Supplementary note: point mutations in a nanobody against a GrpB-like nucleotidyltransferase

This site poses a problem of mixed charge. Acidic side chains crowd much of the surface, two arginines sit among them, and small greasy patches lie between, so a binder must satisfy several kinds of chemistry at once. The target is a GrpB-like predicted nucleotidyltransferase (UPF0157 family) from Rhizobium esperanzae, and the binder is a nanobody. Everything said here about structure and binding is computed, not measured.

Target sequence: MDSVFRIVSHDCDEFRRERERLFIEVRNVTPVGLLLEVGSTAVPGLIGKEDIDFALIVPADQFVVARADLDKSFQRDGQQLSNFQYQGYVLPSKFDAAVQLTIRGSKFDTFQNFVSKMRRSPSLRRAYNKLKLEWDGKPMDEYRVAKRKFIEDVL

Starting nanobody: DVQLQESGGGSVQAGGSLTLSCTASGLYIRYYIMGWYRQAPGKERELIATITNGGSIKYKDSVQGRFIITRDNTGDNTKSTVTLQMNRLKPEDTAVYYCNTYRQRTGTQTWGQGTRVTVSS

The predicted pose of the binder on its target:
């Protein structure tokens, strides 16, 4: 038996202020690259806004410097992929907050494209919300497969 | 890796109360959703309650108002203790209760060994 997926949303002022605080904290740590809020919190009208997600998109020649900057202040997320084109970091918070360092134009640089498509399409937003509602209370591992396929189909 | 320690099971008469406890230890435990499941004899395991590190709570309808989940993240963010206070217990609450943790970002899950609760009429 598997744990179940649950829709969680933080629509309170505390969650908003924490997202704002963390954005500034990351910007203070490294001056390089494009820092974006991504994920459900970056798209008005999506449900399930429980995690805080940032992408830091850098030119290839700035990856090592950005990684060195982030390493000074944040812990690498050992539960996520790590290679020479991608590094996830845990941002200290009461919420699960992360920044994903990626090289611009690499196969990992998909966050802005997904957010942009979701922002432009009411039908995609409705489909993503419907997916989450259909899986609420169902096995987490199966939800994650369905979510991955949805995201891949959008990109 | 997450380590779980459960306690608090036992026998009680209908109308009584019991409190279950689960201490989770792990480097990323502050990001995990914690919860309680139960499995009655011959039944499927079912979700009872979840609580996030930030305190967001969801209950199964059949226990709403009777069960109270709380979470304490004191100390160094590598430990969390979740408590399930079970009030006005009924014979149909008889089950093995399992603590569960999972991190939605990664899908990482850990299950406790289970603690037995018996409610006699």
């Amino acid at each position: 038996m598997d744990s179940v997926f649950r829709i969680v949303s933080h629509d309170c002022d505390e969650f908003r202020r924490e997202r704002e605080r963390l954005f500034i904290e990351v910007r203070n740590v490294t001056p390089v690259g494009l820092l974006l809020e991504v994920g459900s919190t970056a798209v008005p009208g999506l449900i399930g806004k429980e995690d805080i997600d940032f992408a830091l998109i850098v030119p290839a020649d700035q990856f090592v410097v950005a990684r060195a900057d982030l390493d000074k202040s944040f812990q690498r997320d050992g539960q996520q992929l790590s290679n020479f084109q991608y590094q996830g970091y845990v941002l200290p918070s009461k919420f699960d907050a992360a920044v994903q360092l990626t090289i611009r134009g690499s196969k990992f640089d998909t966050f802005q494209n997904f957010v942009s498509k979701m922002r432009r399409s009411p039908s995609l937003r409705r489909a993503y919300n419907k997916l989450k509602l259909e899986w609420d209370g169902k096995p987490m591992d199966e939800y994650r497969v369905a979510k991955r396929k949805f995201i891949e189909d959008v990109l | 890796d997450v380590q779980l320690q459960e306690s608090g099971g036992g026998s009680v008469q209908a109308g009584g109360s019991l409190t279950l406890s689960c201490t989770a230890s792990g480097l990323y435990i502050r990001y995990y959703i914690m919860g309680w499941y139960r499995q009655a004899p011959g039944k499927e395991r079912e979700l009872i309650a979840t609580i996030t590190n930030g305190g967001s709570i969801k209950y199964k309808d059949s226990v709403q108002g009777r069960f109270i989940i709380t979470r304490d993240n004191t100390g160094d963010n590598t430990k969390s203790t979740v408590t399930l206070q079970m009030n006005r217990l009924k014979p149909e609450d008889t089950a093995v209760y399992y603590c569960n943790t999972y991190r939605q970002r990664t899908g990482t899950q850990t299950w406790g060994q289970g603690t037995r609760v018996t409610v006699s009429s």

Residues are numbered sequentially along each chain. On the target, the acids include E50, D51, D53, D77 and D96, the arginines are R6 and R144, and V4, V8, V90 and M140 supply nonpolar surface. In the starting nanobody, CDR3 covers most of the acids, CDR1 lies over R76 to Q79 and V90, and CDR2 reaches R6, V8 and K94. Each design below is compared with the incumbent, the best design so far.

Design 1 combines the CDR3 mutations Q104W and Q109S. In the incumbent, Q104 hydrogen-bonds to E50 and packs against M140, while its backbone bonds to R144; Q109 hydrogen-bonds to D2 and S3. Predicted binding is greatly reduced, and the incumbent stays. Neither new side chain can be placed with confidence. A likely factor is that bulky, largely nonpolar tryptophan cannot replace the polar amide facing E50, though the pair leaves the blame unassigned.

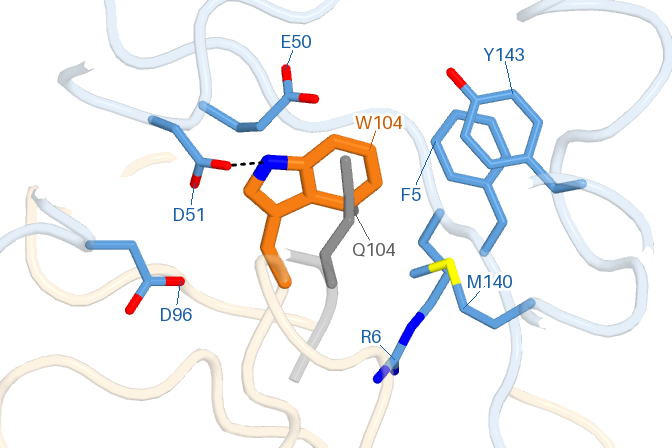
Q104W near target residues E50, M140 and R6, with the old side chain in gray, the new one in orange and the target in blue. The close-ups each come from a single predicted structure, whose polar contacts are dashed; the discussion ignores those that don't recur across predictions.

Design 2 makes two CDR2 mutations, G54P and S56G, where neither old residue has a steady target contact. Predicted binding is essentially unchanged, so the pair is not adopted. P54 now packs on V8 and H10, and the backbone of G56 hydrogen-bonds to R6, but Y28, Y31 and Y102 each lose a packing contact. These gains and losses may simply offset one another.

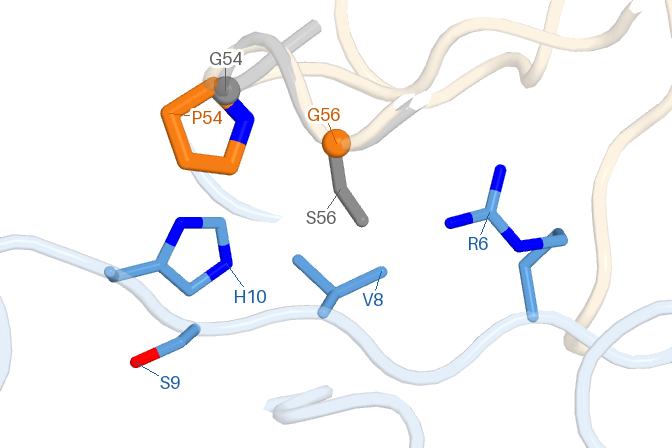
G54P and S56G near target residues R6, V8 and H10, with the old binder laid onto the new pose.

Design 3 carries N53D in CDR2. The N53 side chain hydrogen-bonds to the backbone of the target's K94. The mutation is computed to be strongly unfavorable, and the incumbent is kept. No reliable position emerges for D53. Aspartate is close to asparagine in size, so the added negative charge, on a site already rich in acids, is the likelier problem, even with basic K94 nearby.

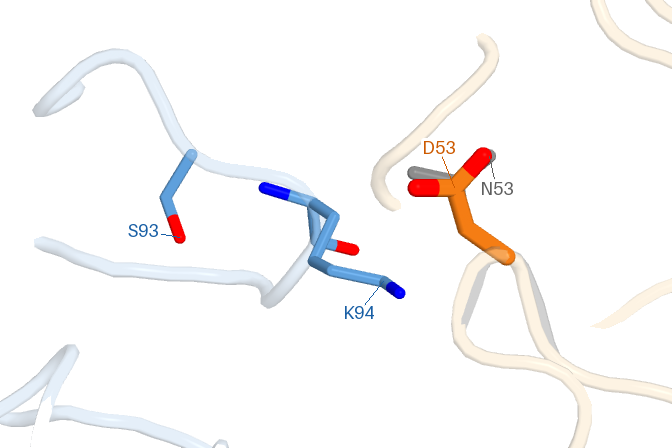
N53D near target residues S93 and K94, with the variant laid onto the earlier design's pose.

Design 4 returns to CDR2 with G54V, again replacing a glycine that has no steady contact. The mutation is predicted to be harmless but no better, and it is not carried forward. V54 packs on H10, while R105 in CDR3 loses its packing on A98. One additional nonpolar contact at this edge probably adds little.

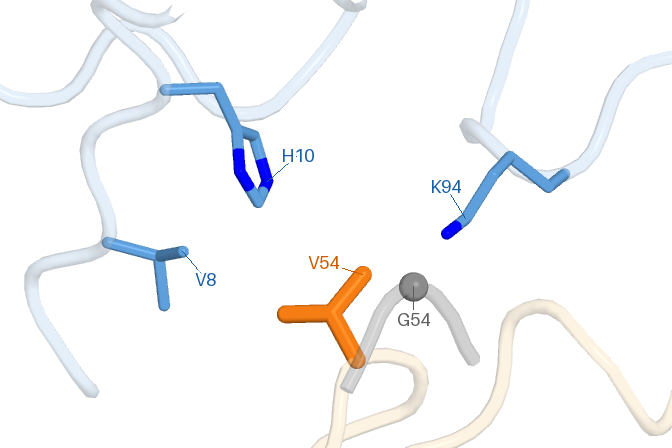
G54V near target residues V8, H10 and K94.

Design 5 pairs Y32S in CDR1 with Y102L in CDR3. Y32 hydrogen-bonds to Q79, and Y102 packs on S3 and M140. Together they are predicted to stabilize the complex by a large margin, and this design becomes the incumbent. S32 makes no steady contact, whereas L102 keeps the packing on S3 and M140. Elsewhere, Y28 gains a hydrogen bond to D77 and S56 one to R6. Leucine suits nonpolar M140, but the two contributions cannot be separated, and the contacts alone do not account for so large a gain.

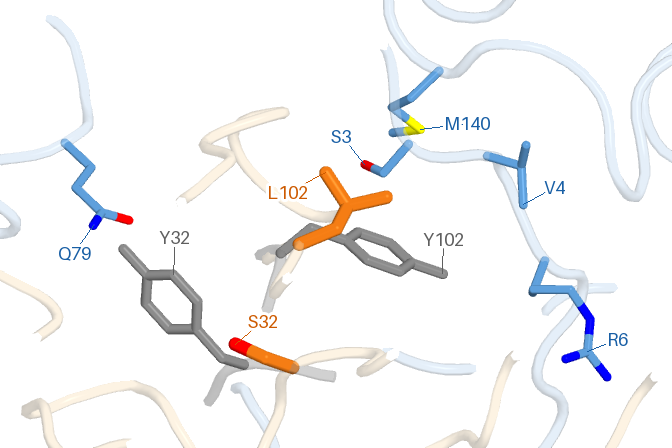
Y32S and Y102L near target residues S3, Q79 and M140.

Design 6 changes two neighbors in CDR3, Q104R and R105H. Q104 now packs on F5 and M140 and hydrogen-bonds to E50 and to the backbone of R6; R105 forms salt bridges with D53 and D96. The pair is expected to reduce affinity sharply, and the incumbent remains. Neither replacement settles into a dependable pose. Histidine is shorter than arginine and less reliably charged, which may weaken the pairing with the acids, but the mutations are not resolved here.

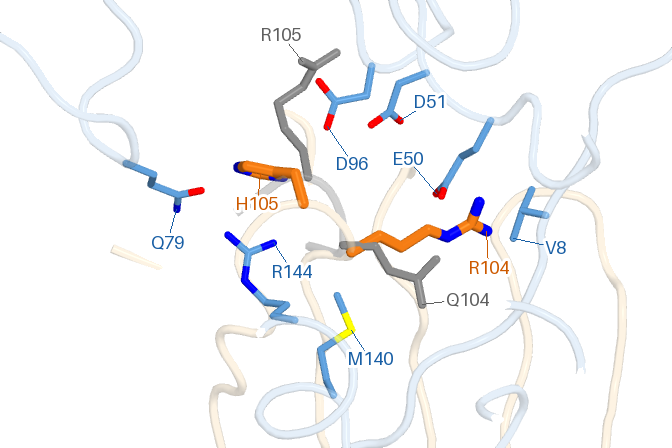
Q104R and R105H near target residues E50, D96 and R144, with the variant laid onto the earlier design's pose.

Design 7 carries T108Y, also in CDR3, where T108 packs on Q79. Predicted binding is improved, and Y108 joins the incumbent. The tyrosine still packs on Q79; Y28 gains a hydrogen bond to the backbone of G78, and Y31 gives up its packing on K94. The larger aromatic side chain plausibly covers Q79 more fully.

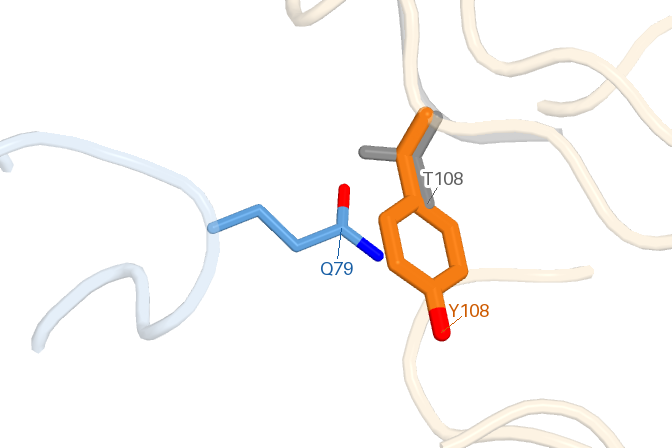
T108Y near target residue Q79.

Design 8 tests Q104R alone. Q104 has the same contacts as in design 6: F5, M140, E50 and the backbone of R6, plus its own backbone's bond to R144. The mutation is predicted to be very harmful, and it is dropped. R104 has no well-defined placement. Attraction to E50 evidently does not rescue it; a longer, charged side chain beside the target's R6 and R144 may fit poorly where a neutral amide sits well. This single change is enough to produce a large loss.

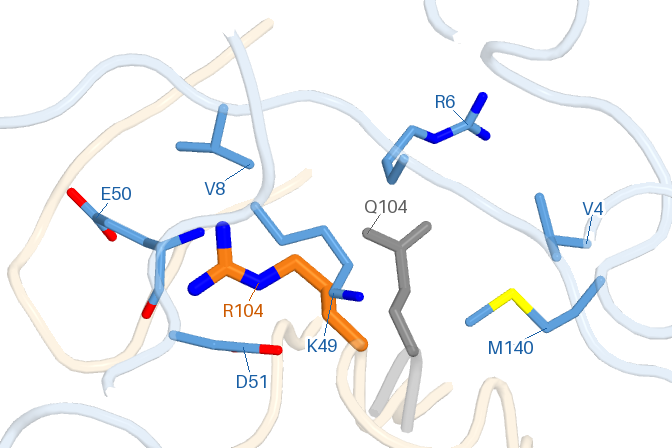
Q104R near target residues E50, D51, R6 and M140.

Design 9 joins R30E in CDR1 to Y108R in CDR3. R30 makes only fleeting contact with S93 and K94, while Y108 packs on Q79. The combination is predicted to destabilize the complex severely, leaving the incumbent in place. Neither new residue is modelled convincingly. Loss of the aromatic ring at 108 may contribute, but the share due to R30E is unknown.

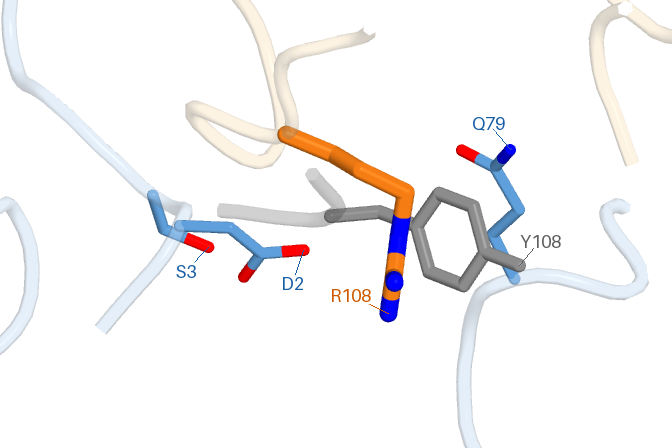
Y108R near target residues D2, S3 and Q79.

Design 10 alters adjacent CDR1 positions with L27I and Y28H. L27 grazes Q75; Y28 hydrogen-bonds to D77 and the backbone of G78 and packs on Q79 and V90. A large loss of affinity is expected, so neither mutation is retained. The poses of I27 and H28 are both uncertain. Histidine is smaller than tyrosine and may not span all of these contacts, although L27I is not excluded as a cause.

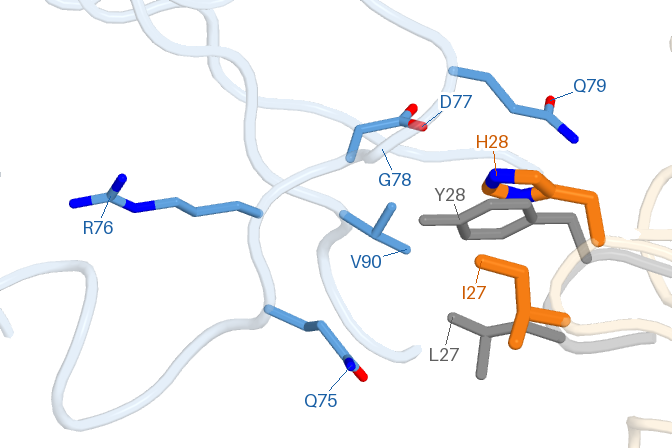
L27I and Y28H near target residues Q75, D77, G78 and V90, with the variant laid onto the earlier design's pose.

Design 11 places histidine at 108, Y108H, in place of the tyrosine that packs on Q79. Predicted binding is practically the same, and the incumbent keeps Y108. H108 also packs on Q79. Both side chains are aromatic, which probably explains why they are interchangeable here.

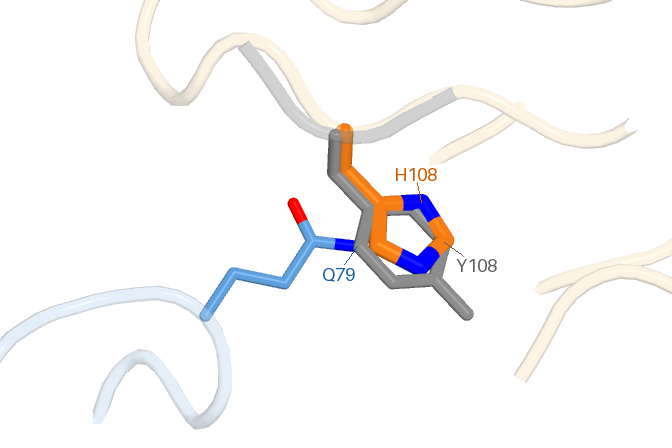
Y108H near target residue Q79.

Design 12 combines T50Q in CDR2 with G107N in CDR3. T50 hydrogen-bonds to R6, and G107 lies only loosely against D141 and R144. The pair is expected to enhance affinity, and both mutations enter the incumbent. Q50 keeps the bond to R6 and adds one to the backbone of V4; N107 hydrogen-bonds to D141 and packs on R144. Some contacts are lost, including a salt bridge between K58 and D136. Longer polar side chains plausibly reach more partners, but the benefit cannot be divided between them.

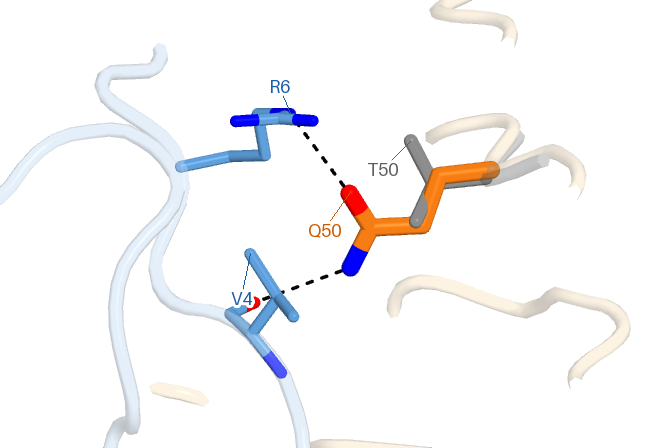
T50Q near target residues V4 and R6.

Design 13 shortens position 104 with Q104S, removing the side chain that reaches F5, M140, E50 and the backbone of R6. The mutation is computed to be highly unfavorable, and Q104 is kept. The model gives no trustworthy pose for S104. Serine is polar but probably too short to make these contacts.

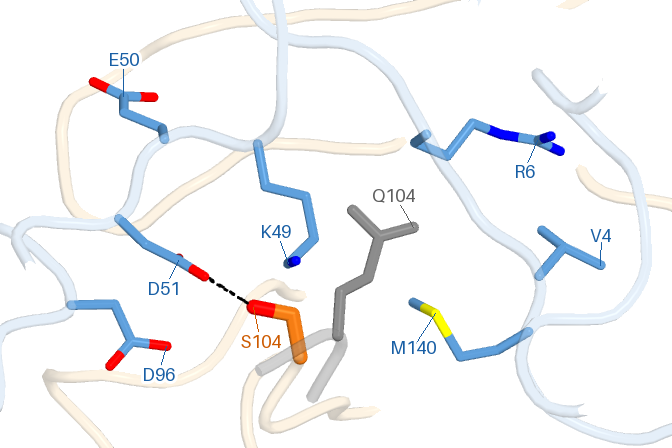
Q104S near target residues R6, E50 and M140.

Design 14 pairs K58Y in CDR2 with R103N in CDR3. K58 packs on R6; R103 forms salt bridges with D77 and D96 and hydrogen-bonds to Q79. Predicted binding falls steeply, and the incumbent is unchanged. Neither Y58 nor N103 is placed reliably. Asparagine has no positive charge to offer the two acids, a probable contributor, though K58Y may matter too.

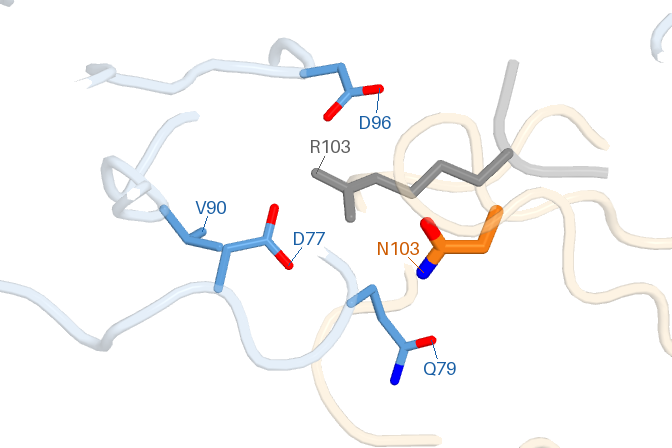
R103N near target residues D77, Q79 and D96.

Design 15 makes two CDR1 mutations, R30H and I33L. R30 brushes S93, and I33 lightly touches R6 and V8. The pair is predicted to be strongly harmful and is set aside. H30 has no steady contact and L33 touches the same residues as before, while Q50 loses its hydrogen bond to R6 and K58 its packing there. These modest shifts do not explain so large a drop.

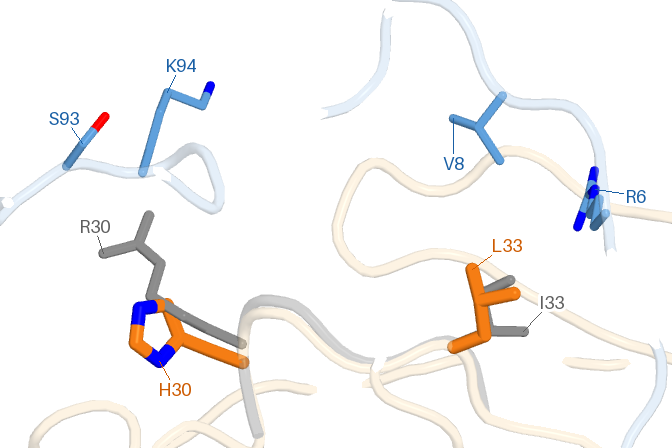
R30H and I33L near target residues R6, V8, S93 and K94.

Design 16 combines R30K in CDR1 with R105S in CDR3. R30 has only slight contact with S93; R105 forms salt bridges with D51, D53 and D96 and hydrogen-bonds to the backbone of I52 and D96. The complex is predicted to be greatly destabilized, and the incumbent stands. Neither K30 nor S105 has a confident pose. Serine is short and uncharged, so the loss of pairing with three acids is a likely cause, whereas R30K at least preserves charge; the two are not tested separately.

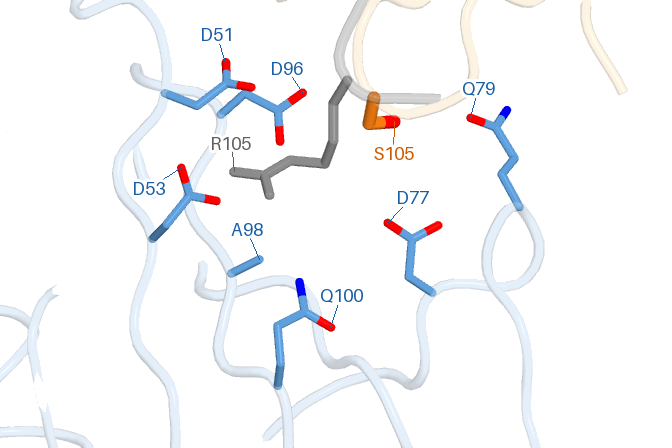
R105S near target residues D51, D53 and D96, with the variant laid onto the earlier design's pose.

The best design is therefore the one reached at design 12, carrying Y32S, T50Q, Y102L, G107N and T108Y. Its predicted binding is greatly improved over the starting nanobody.

Final nanobody: DVQLQESGGGSVQAGGSLTLSCTASGLYIRYSIMGWYRQAPGKERELIAQITNGGSIKYKDSVQGRFIITRDNTGDNTKSTVTLQMNRLKPEDTAVYYCNTLRQRTNYQTWGQGTRVTVSS

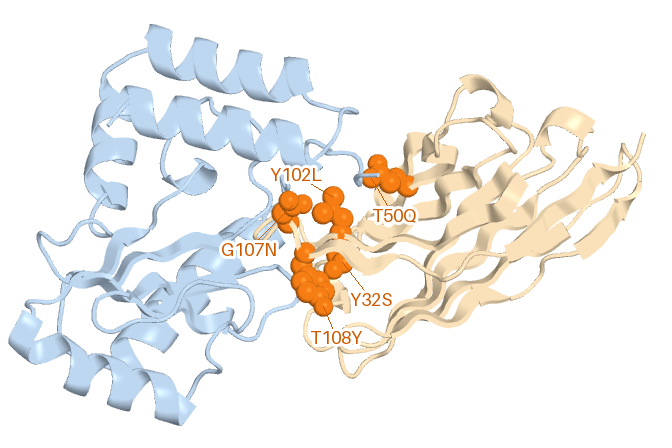
The whole final complex, with the target in pale blue, the binder in pale orange and the side chains that differ from the start as orange spheres.

For this target, the predictions favor a CDR3 that meets acids with arginine and keeps a neutral amide between them. Position 104 gives the clearest lesson: glutamine is favored, and arginine and serine each fail alone, as does tryptophan in a pair. Arginine is favored at 103 and 105, facing D77 and D96, and D51, D53 and D96; their replacements failed only in company, so the evidence is strong but not isolated. At 108, an aromatic side chain over Q79 is favored, either tyrosine or histidine. Leucine at 102 suits M140, and longer polar residues at 50 and 107 suit R6 and D141, though each was gained as part of a pair.

In CDR2, the predictions favor the neutral N53 beside K94 and advise against aspartate there, while position 54 tolerates change without reward. In CDR1, Y28 is best left alone, and changes at position 30 call for caution: all three pairs containing one failed, for reasons the contacts do not settle.